# Tuning a minibinder for a Halomonas ankyrin repeat protein

The target is an ankyrin repeat domain-containing protein from Halomonas.

Target sequence: MVSDIYTEGQWPQEYTHGKWSQWPDDLSLKDHLHAVYSDIYEKVKAVTSTDDFSSTIEYKLLGREFLQAVKRGTPATVAAYLDAGMPVNFQDPRTFQTALHVAAACRARAAIRVLVKHPDCNFIIRDRYGRLPSELAYEFGADPALARYLANKEFKYASTHGCVLKYRETLSKKFID

Starting binder: MKMSPEELIDEMFRIIQRSPLDEDDDERKLKRFLKMLKDNGYEEYEYLLKELIKEGLILAVAIDILRHYAKARSR

The two are predicted to dock like this:
């Protein structure tokens, strides 16, 4: 979708030959990005416009599209979903995995940078098998540094919310060292 | 042969992907990326990167947007 605006032969002249002064002066960069990602903004607004949207099939399908953007490690697309109002803590109905779980399993560090900055990001949601994002980074991502980073975020989140975390024994020993 | 804008910006994205999250220094990376663009004569992309950061986008997002623009132009 995003690349269709800048298809071959349709590239705006202000992006060629150093003529950035012709960048839309009356159109903020945010408004330009809204136009580029218009399908995402329109769909998210339409699906999340009612108070009980979270039980709808439309929301579940939208959430799967969001998780695909995270899996592909496309941080601009992930940011567009979140800016449009997509709930950052959406859980896949089959796996109960959030965007953070998916990003951790796929070592999508660029997407993680976007997700962790979201003020509502919940680091301690467990998937269907009781796993935290850090456990997926270690087990499936094979990325001990990412797993340690996520475990620290999880610990701080739990401490702030009065929650007690129990990591799998093997994983906990790794994080201590 | 000179790296294309797409190749250069793909390398910037790989640097972000490899960087430790707990040692994240976007200011240093931004200075490095701006220099890479300027040294290769890609001043249009240097300007655009500065504008994206001025709008408050984090570096990973800004570089990803530049990847899309560079890819669209290379076709």

All structures and outcomes here are model predictions, not experimental measurements.

## Round 1

The binder's Glu43 goes to Arg and Ile58 to Tyr. Glu43 has no stable contact, while Ile58, in a loop, rests against the target's Arg113, Val114 and Lys117.

Predicted affinity is lower, so the starting design remains the template, the best binder so far. Arg43 finds no partner, and Tyr58 keeps only Lys117. The ring may fit this patch less snugly than a branched aliphatic side chain.

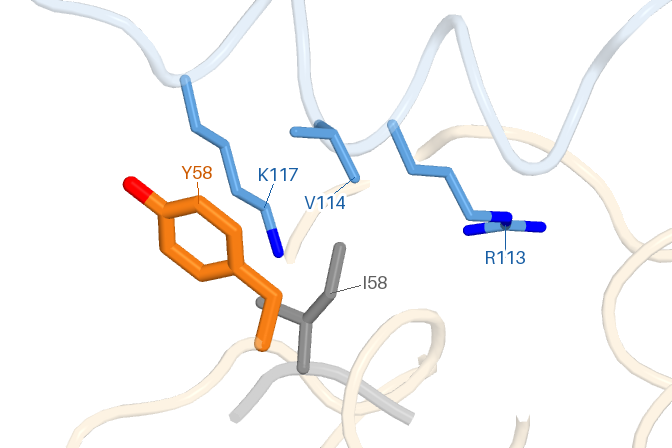
Ile58 to Tyr beside Arg113, Val114 and Lys117, with the old side chain gray, the new one orange and target residues blue. Throughout, dashed lines are the polar contacts of just the one model drawn; a bond that most other predictions lack is treated as absent in the text.

## Round 2

Glu43 to Arg is now paired with Asp64 to Tyr. On helix 4, Asp64 lies against the target's Pro75 and Ala76 and hydrogen-bonds to the Ala76 backbone.

The pair is predicted to be very harmful, and no reliable pose emerges. Since Arg43 still allowed a pose in round 1, suspicion falls on replacing a compact hydrogen-bond acceptor with a bulky ring.

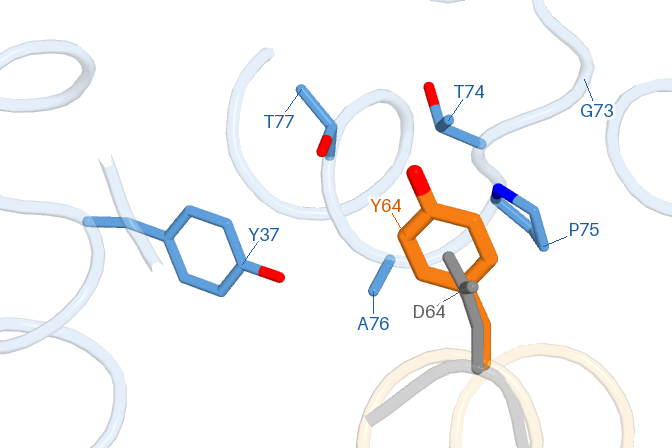
Asp64 to Tyr near the target's Thr74, Pro75 and Ala76.

## Round 3

This round changes Ser19 to Trp, Ile58 to Phe and Arg73 to Trp. Ser19 hydrogen-bonds through its backbone to the target's Arg109 and Arg113, Ile58 sits on the Val114 patch, and Arg73 has no lasting contact.

Predicted affinity is far lower. The model cannot place the binder with confidence. Crowding by the new rings is plausible, but no single one can be blamed.

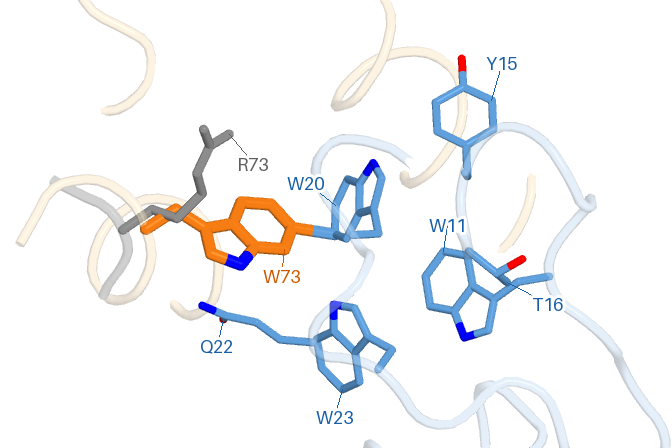
Arg73 to Trp near the target's Tyr15, Trp20 and Trp23.

## Round 4

The mutations are Gln17 to Asp, Glu44 to Met and Asp64 to Met. Gln17 hydrogen-bonds to the backbone of the target's Arg109 and Ala110, Glu44 rests on its Trp20 with a backbone hydrogen bond, and Asp64 holds its Ala76 backbone.

Together they are predicted to be severely harmful, leaving the pose uncertain. Asp is shorter than Gln and Met cannot replace a carboxylate, so two polar anchors may disappear at once.

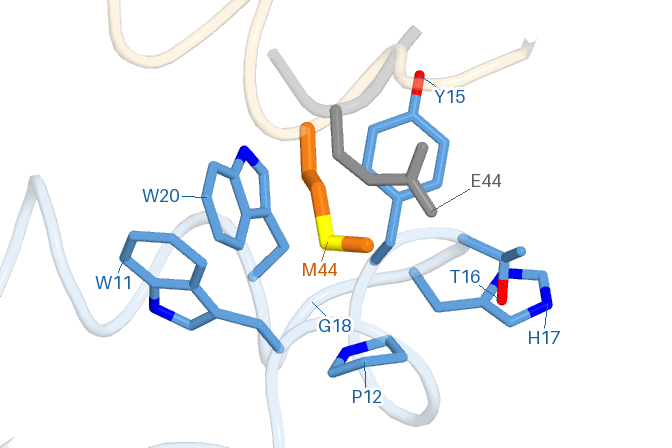
Glu44 to Met near the target's Tyr15, Thr16 and Trp20.

## Round 5

Ile16 goes to Tyr and Val61 to Leu. Ile16 leans on the target's Arg113 and bonds to it through the backbone, while Val61 covers the target's Pro75, Ala76 and Ala79.

Predicted affinity is much lower. Tyr16 reaches Ala110 and Arg113 on the target, but the binder moves, Leu61 loses Pro75, and the salt bridge from binder Asp24 to Arg113 breaks. The larger side chains probably push a close-fitting surface out of register.

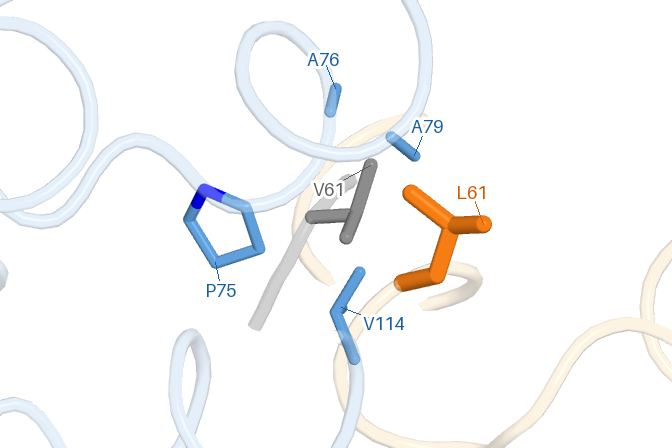
Val61 to Leu facing the target's Pro75, Ala76 and Ala79.

## Round 6

Next come Gln17 to Glu, Arg18 to Ser and Glu55 to Met. Gln17 bonds to the target backbone at Arg109 and Ala110, Arg18 uses its own backbone to bond to Arg109, and Glu55 touches the target's Leu29.

Predicted affinity is higher, and all three mutations enter the template. In an adjusted pose, Glu17 and Ser18 both still bond to Arg109, while Met55 has no consistent partner. Adding an acid and removing an arginine may suit this arginine-rich stretch of the target, though no mutation is tested alone.

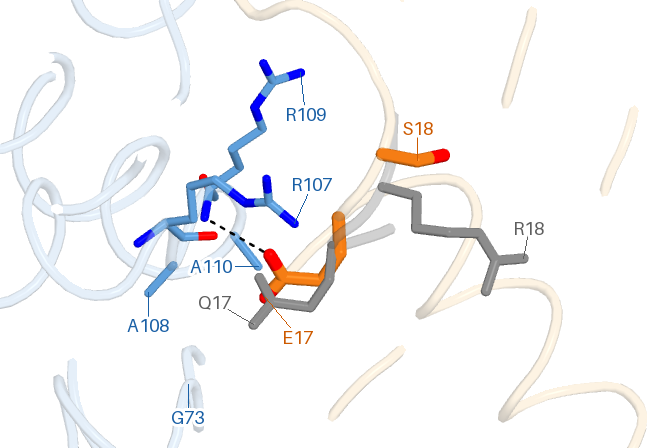
Gln17 to Glu and Arg18 to Ser beside the target's Arg107, Arg109 and Ala110.

## Round 7

Pro20 goes to Lys and Ala60 to Arg. Pro20 only grazes the target's Arg109 and Arg113, and Ala60 sits against its Ala110.

The combination is predicted to be strongly harmful, with no dependable pose. Both mutations bring positive charge toward target arginines, and Arg60 also needs much more room than alanine. Either effect could be responsible.

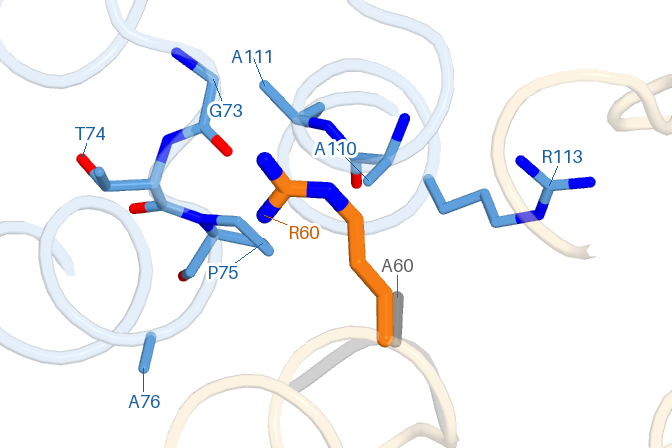
Ala60 to Arg near the target's Pro75, Ala110 and Arg113.

## Round 8

Here Ile58 goes to Leu and His68 to Gly. Ile58 contacts the target's Arg113, Val114 and Lys117, whereas His68 has no steady partner.

This pair is predicted to be helpful and joins the template. Leu58 keeps Val114 and Lys117, and Gly68 just brushes the target's His32. As the binder resettles, its Ala60 leaves the target's Ala110, and its Tyr69 gains hydrogen bonds to the target's Ser28 and His32. Removing the histidine may let helix 4 approach, although the reshaped residue 58 could also drive the move.

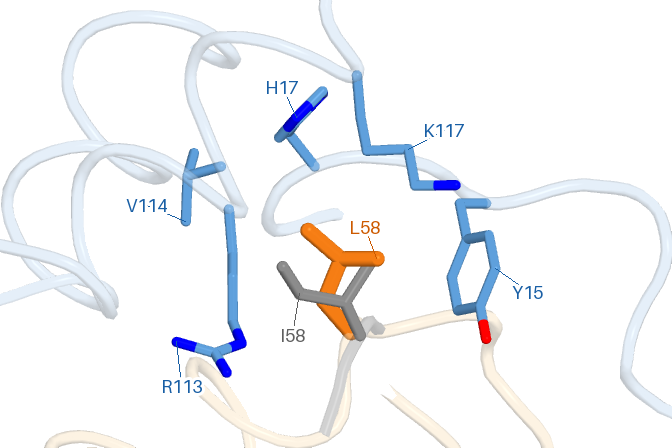
Ile58 to Leu beside the target's Arg113, Val114 and Lys117.

## Round 9

Two isomer swaps follow, Ile16 to Leu and Leu57 to Ile. Ile16 packs against and bonds to the target's Arg113, while Leu57 skims its Tyr15 and Thr16.

Predicted affinity is about the same, and the template stays. Leu16 keeps the backbone bond but loses the packing, while Ile57 picks up the target's Trp23. Small gains and losses seem to cancel.

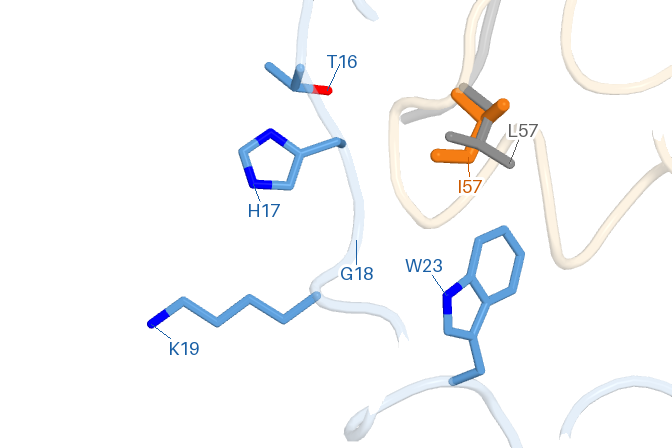
Leu57 to Ile near the target's Thr16, Lys19 and Trp23.

## Round 10

Ile16 to Leu returns with Leu37 to Ala and Tyr69 to Phe. Ile16 rests on the target's Arg113, and Leu37 has no regular target contact. Tyr69 lies across the target's Ser28, Leu29 and His32, bonding to Ser28 and, through its backbone, to His32.

The set is predicted to be harmful. Leu16 retains its backbone bond, but the pose changes, Phe69 loses its contacts and the binder's Asp24 salt bridge disappears. Ala37 touches nothing on the target, yet shrinking this leucine might loosen the binder's own fold.

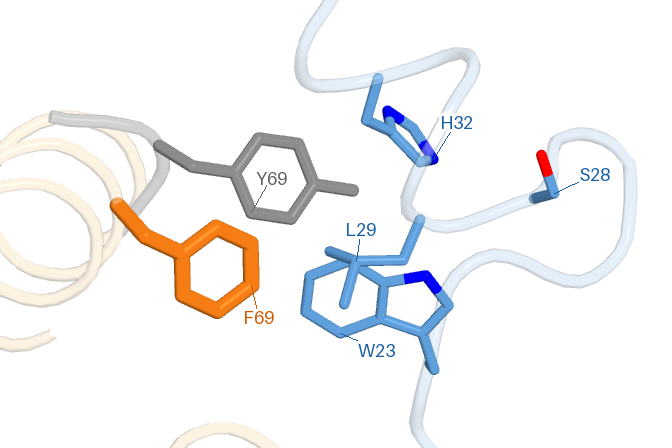
Tyr69 to Phe near the target's Ser28, Leu29 and His32.

## Round 11

Tyr69 to Phe now accompanies Lys71 to Arg. Tyr69 holds the target's Ser28, Leu29 and His32, while Lys71 has no stable contact.

These mutations are predicted to be harmless but bring no gain, so neither is kept. Arg71 stays unengaged, and Phe69 packs on all three residues without the hydrogen bonds. The hydroxyl therefore looks dispensable, which points toward Ala37, or the combination, as the trouble in round 10.

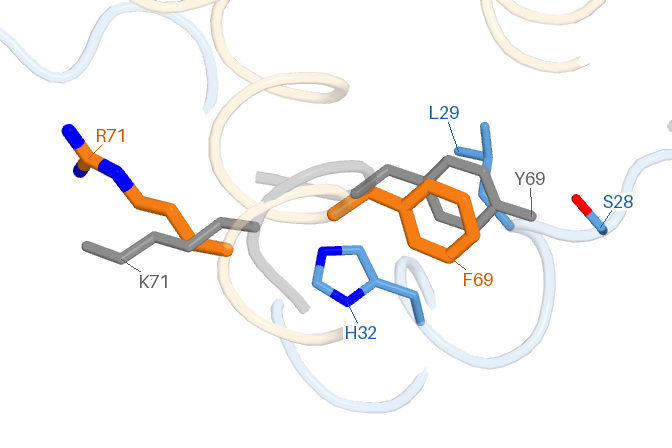
Tyr69 to Phe and Lys71 to Arg, shown with the target's Ser28, Leu29 and His32.

## Round 12

Glu17 goes to Trp, Leu30 to Tyr and Lys31 to Tyr. In the template, Glu17 bonds to the target's Arg109 backbone and touches its Ala110, while Leu30 and Lys31 meet its Val2.

Predicted affinity is far lower. Trp17 keeps Ala110 but loses the hydrogen bond, and both tyrosines trade Val2 for the target's Trp11, Tyr31 only faintly. The binder shifts and loses its Asp24 salt bridge, suggesting that new aromatic contacts do not repay the lost polar anchors.

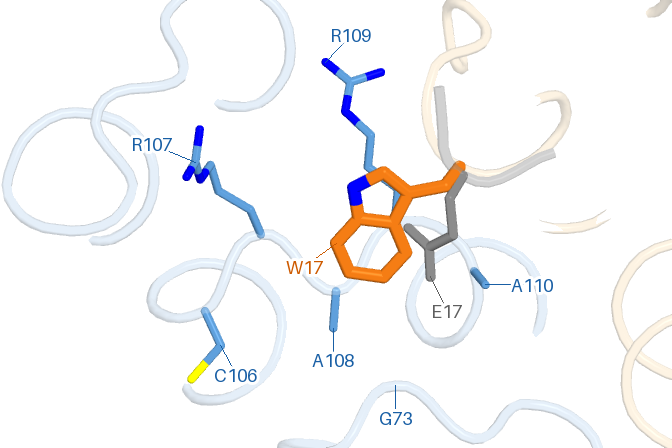
Glu17 to Trp beside the target's Arg107, Arg109 and Ala110.

## Round 13

The changes are Glu27 to Lys and Ala72 to Ser. The old residues make only glancing contact, with the target's Val2 and His32 respectively.

Predicted affinity is essentially unchanged, as is the template. Despite a shift in pose, Ser72 still grazes His32, while Lys27 has no steady contact. Both positions appear peripheral.

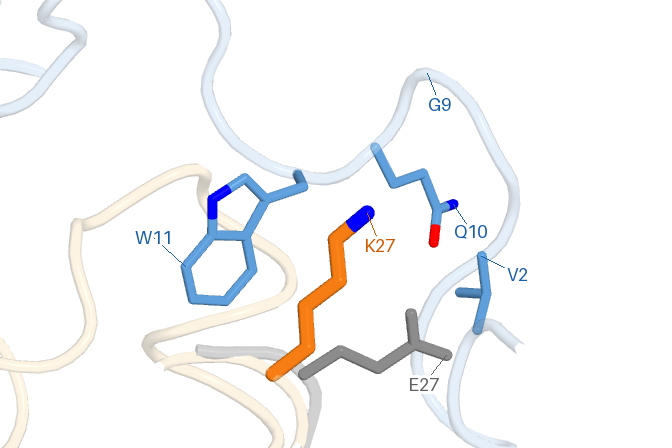
Glu27 to Lys near the target's Val2, Gln10 and Trp11.

## Round 14

Met55 goes back to Glu, and Leu58 to Val. In the current pose, Met55 rests on the target's Lys19 and Trp23, and Leu58 on its Val114 and Lys117.

The pair is predicted to be harmful. The binder moves, Glu55 returns to the target's Leu29, and Val58 keeps only Lys117. A charged residue probably suits Trp23 less well than methionine, and valine may be too short to reach Val114.

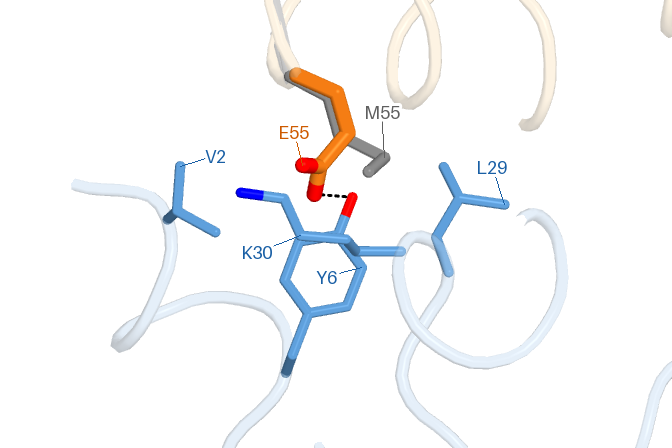
Met55 to Glu near the target's Tyr6, Leu29 and Lys30.

## Round 15

On helix 3, Glu51 goes to Ile and Ile53 to Leu. They contact the target's Trp23 and Tyr6 respectively.

Predicted affinity holds about level, and the template is retained. Ile51 only skims the target's Pro24, Asp26 and Leu29, Leu53 loses its partner, and binder Leu57 gains the target's Gly18. Neither original contact seems essential.

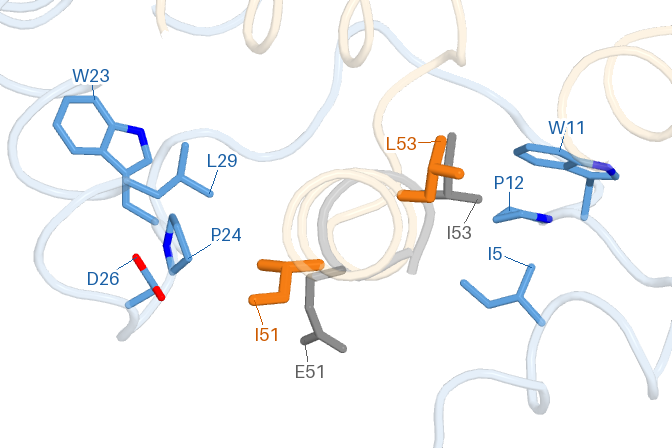
Glu51 to Ile and Ile53 to Leu near the target's Ile5, Trp23 and Leu29.

## Round 16

Asp22 goes to Asn and Val61 to Ile. Asp22 lightly touches the target's Tyr149, and Val61 covers its Pro75, Ala76 and Ala79.

The mutations are predicted to be harmless, with no gain to carry forward. Asn22 still grazes Tyr149, while Ile61 trades Pro75 for the target's Val114. Unlike the leucine in round 5, isoleucine preserves valine's branching near the backbone, which may help it fit.

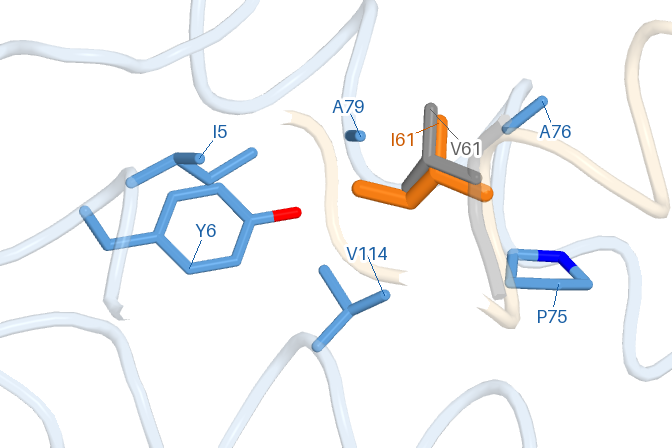
Val61 to Ile facing the target's Pro75, Ala76, Ala79 and Val114.

## What the predictions favor

The best design is the template from round 8, carrying Gln17 to Glu, Arg18 to Ser, Glu55 to Met, Ile58 to Leu and His68 to Gly. Its interface is confidently modelled, and its predicted affinity is higher than that of the starting binder.

Final binder: MKMSPEELIDEMFRIIESSPLDEDDDERKLKRFLKMLKDNGYEEYEYLLKELIKMGLLLAVAIDILRGYAKARSR

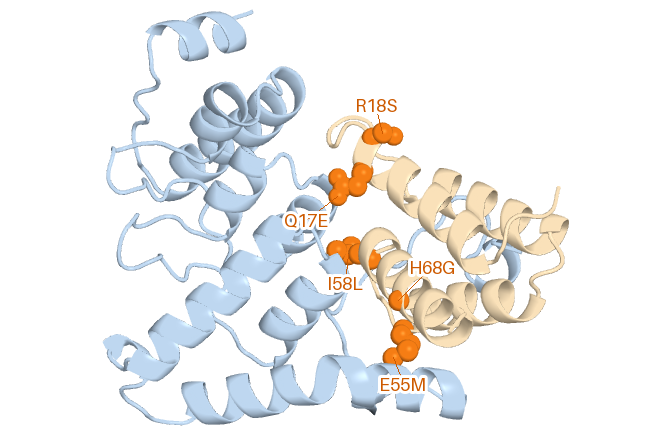
The whole final complex, with the target pale blue, the binder pale orange and side chains that differ from the start as orange spheres.

Around the target's Arg109 and Arg113, the predictions favor polar anchors: the binder's Glu17, the backbones of Ile16 and Ser19, and the Asp24 salt bridge. At the target's Pro75, Ala76 and Ala79, they favor Val or Ile at binder position 61 and a compact, hydrogen-bonding Asp64.

Elsewhere they favor nonpolar packing, with binder Leu58 on the target's Val114 and Lys117, and Met55 by its Trp23. Against the target's Ser28, Leu29 and His32, either Tyr or Phe serves at binder position 69, with a small Gly68 alongside.

They disfavor aromatic bulk at binder positions 16, 17, 19, 58 and 64, extra positive charge near the target's arginines, and possibly trimming the binder's Leu37. Because every round combines mutations, these preferences are inferences about individual positions.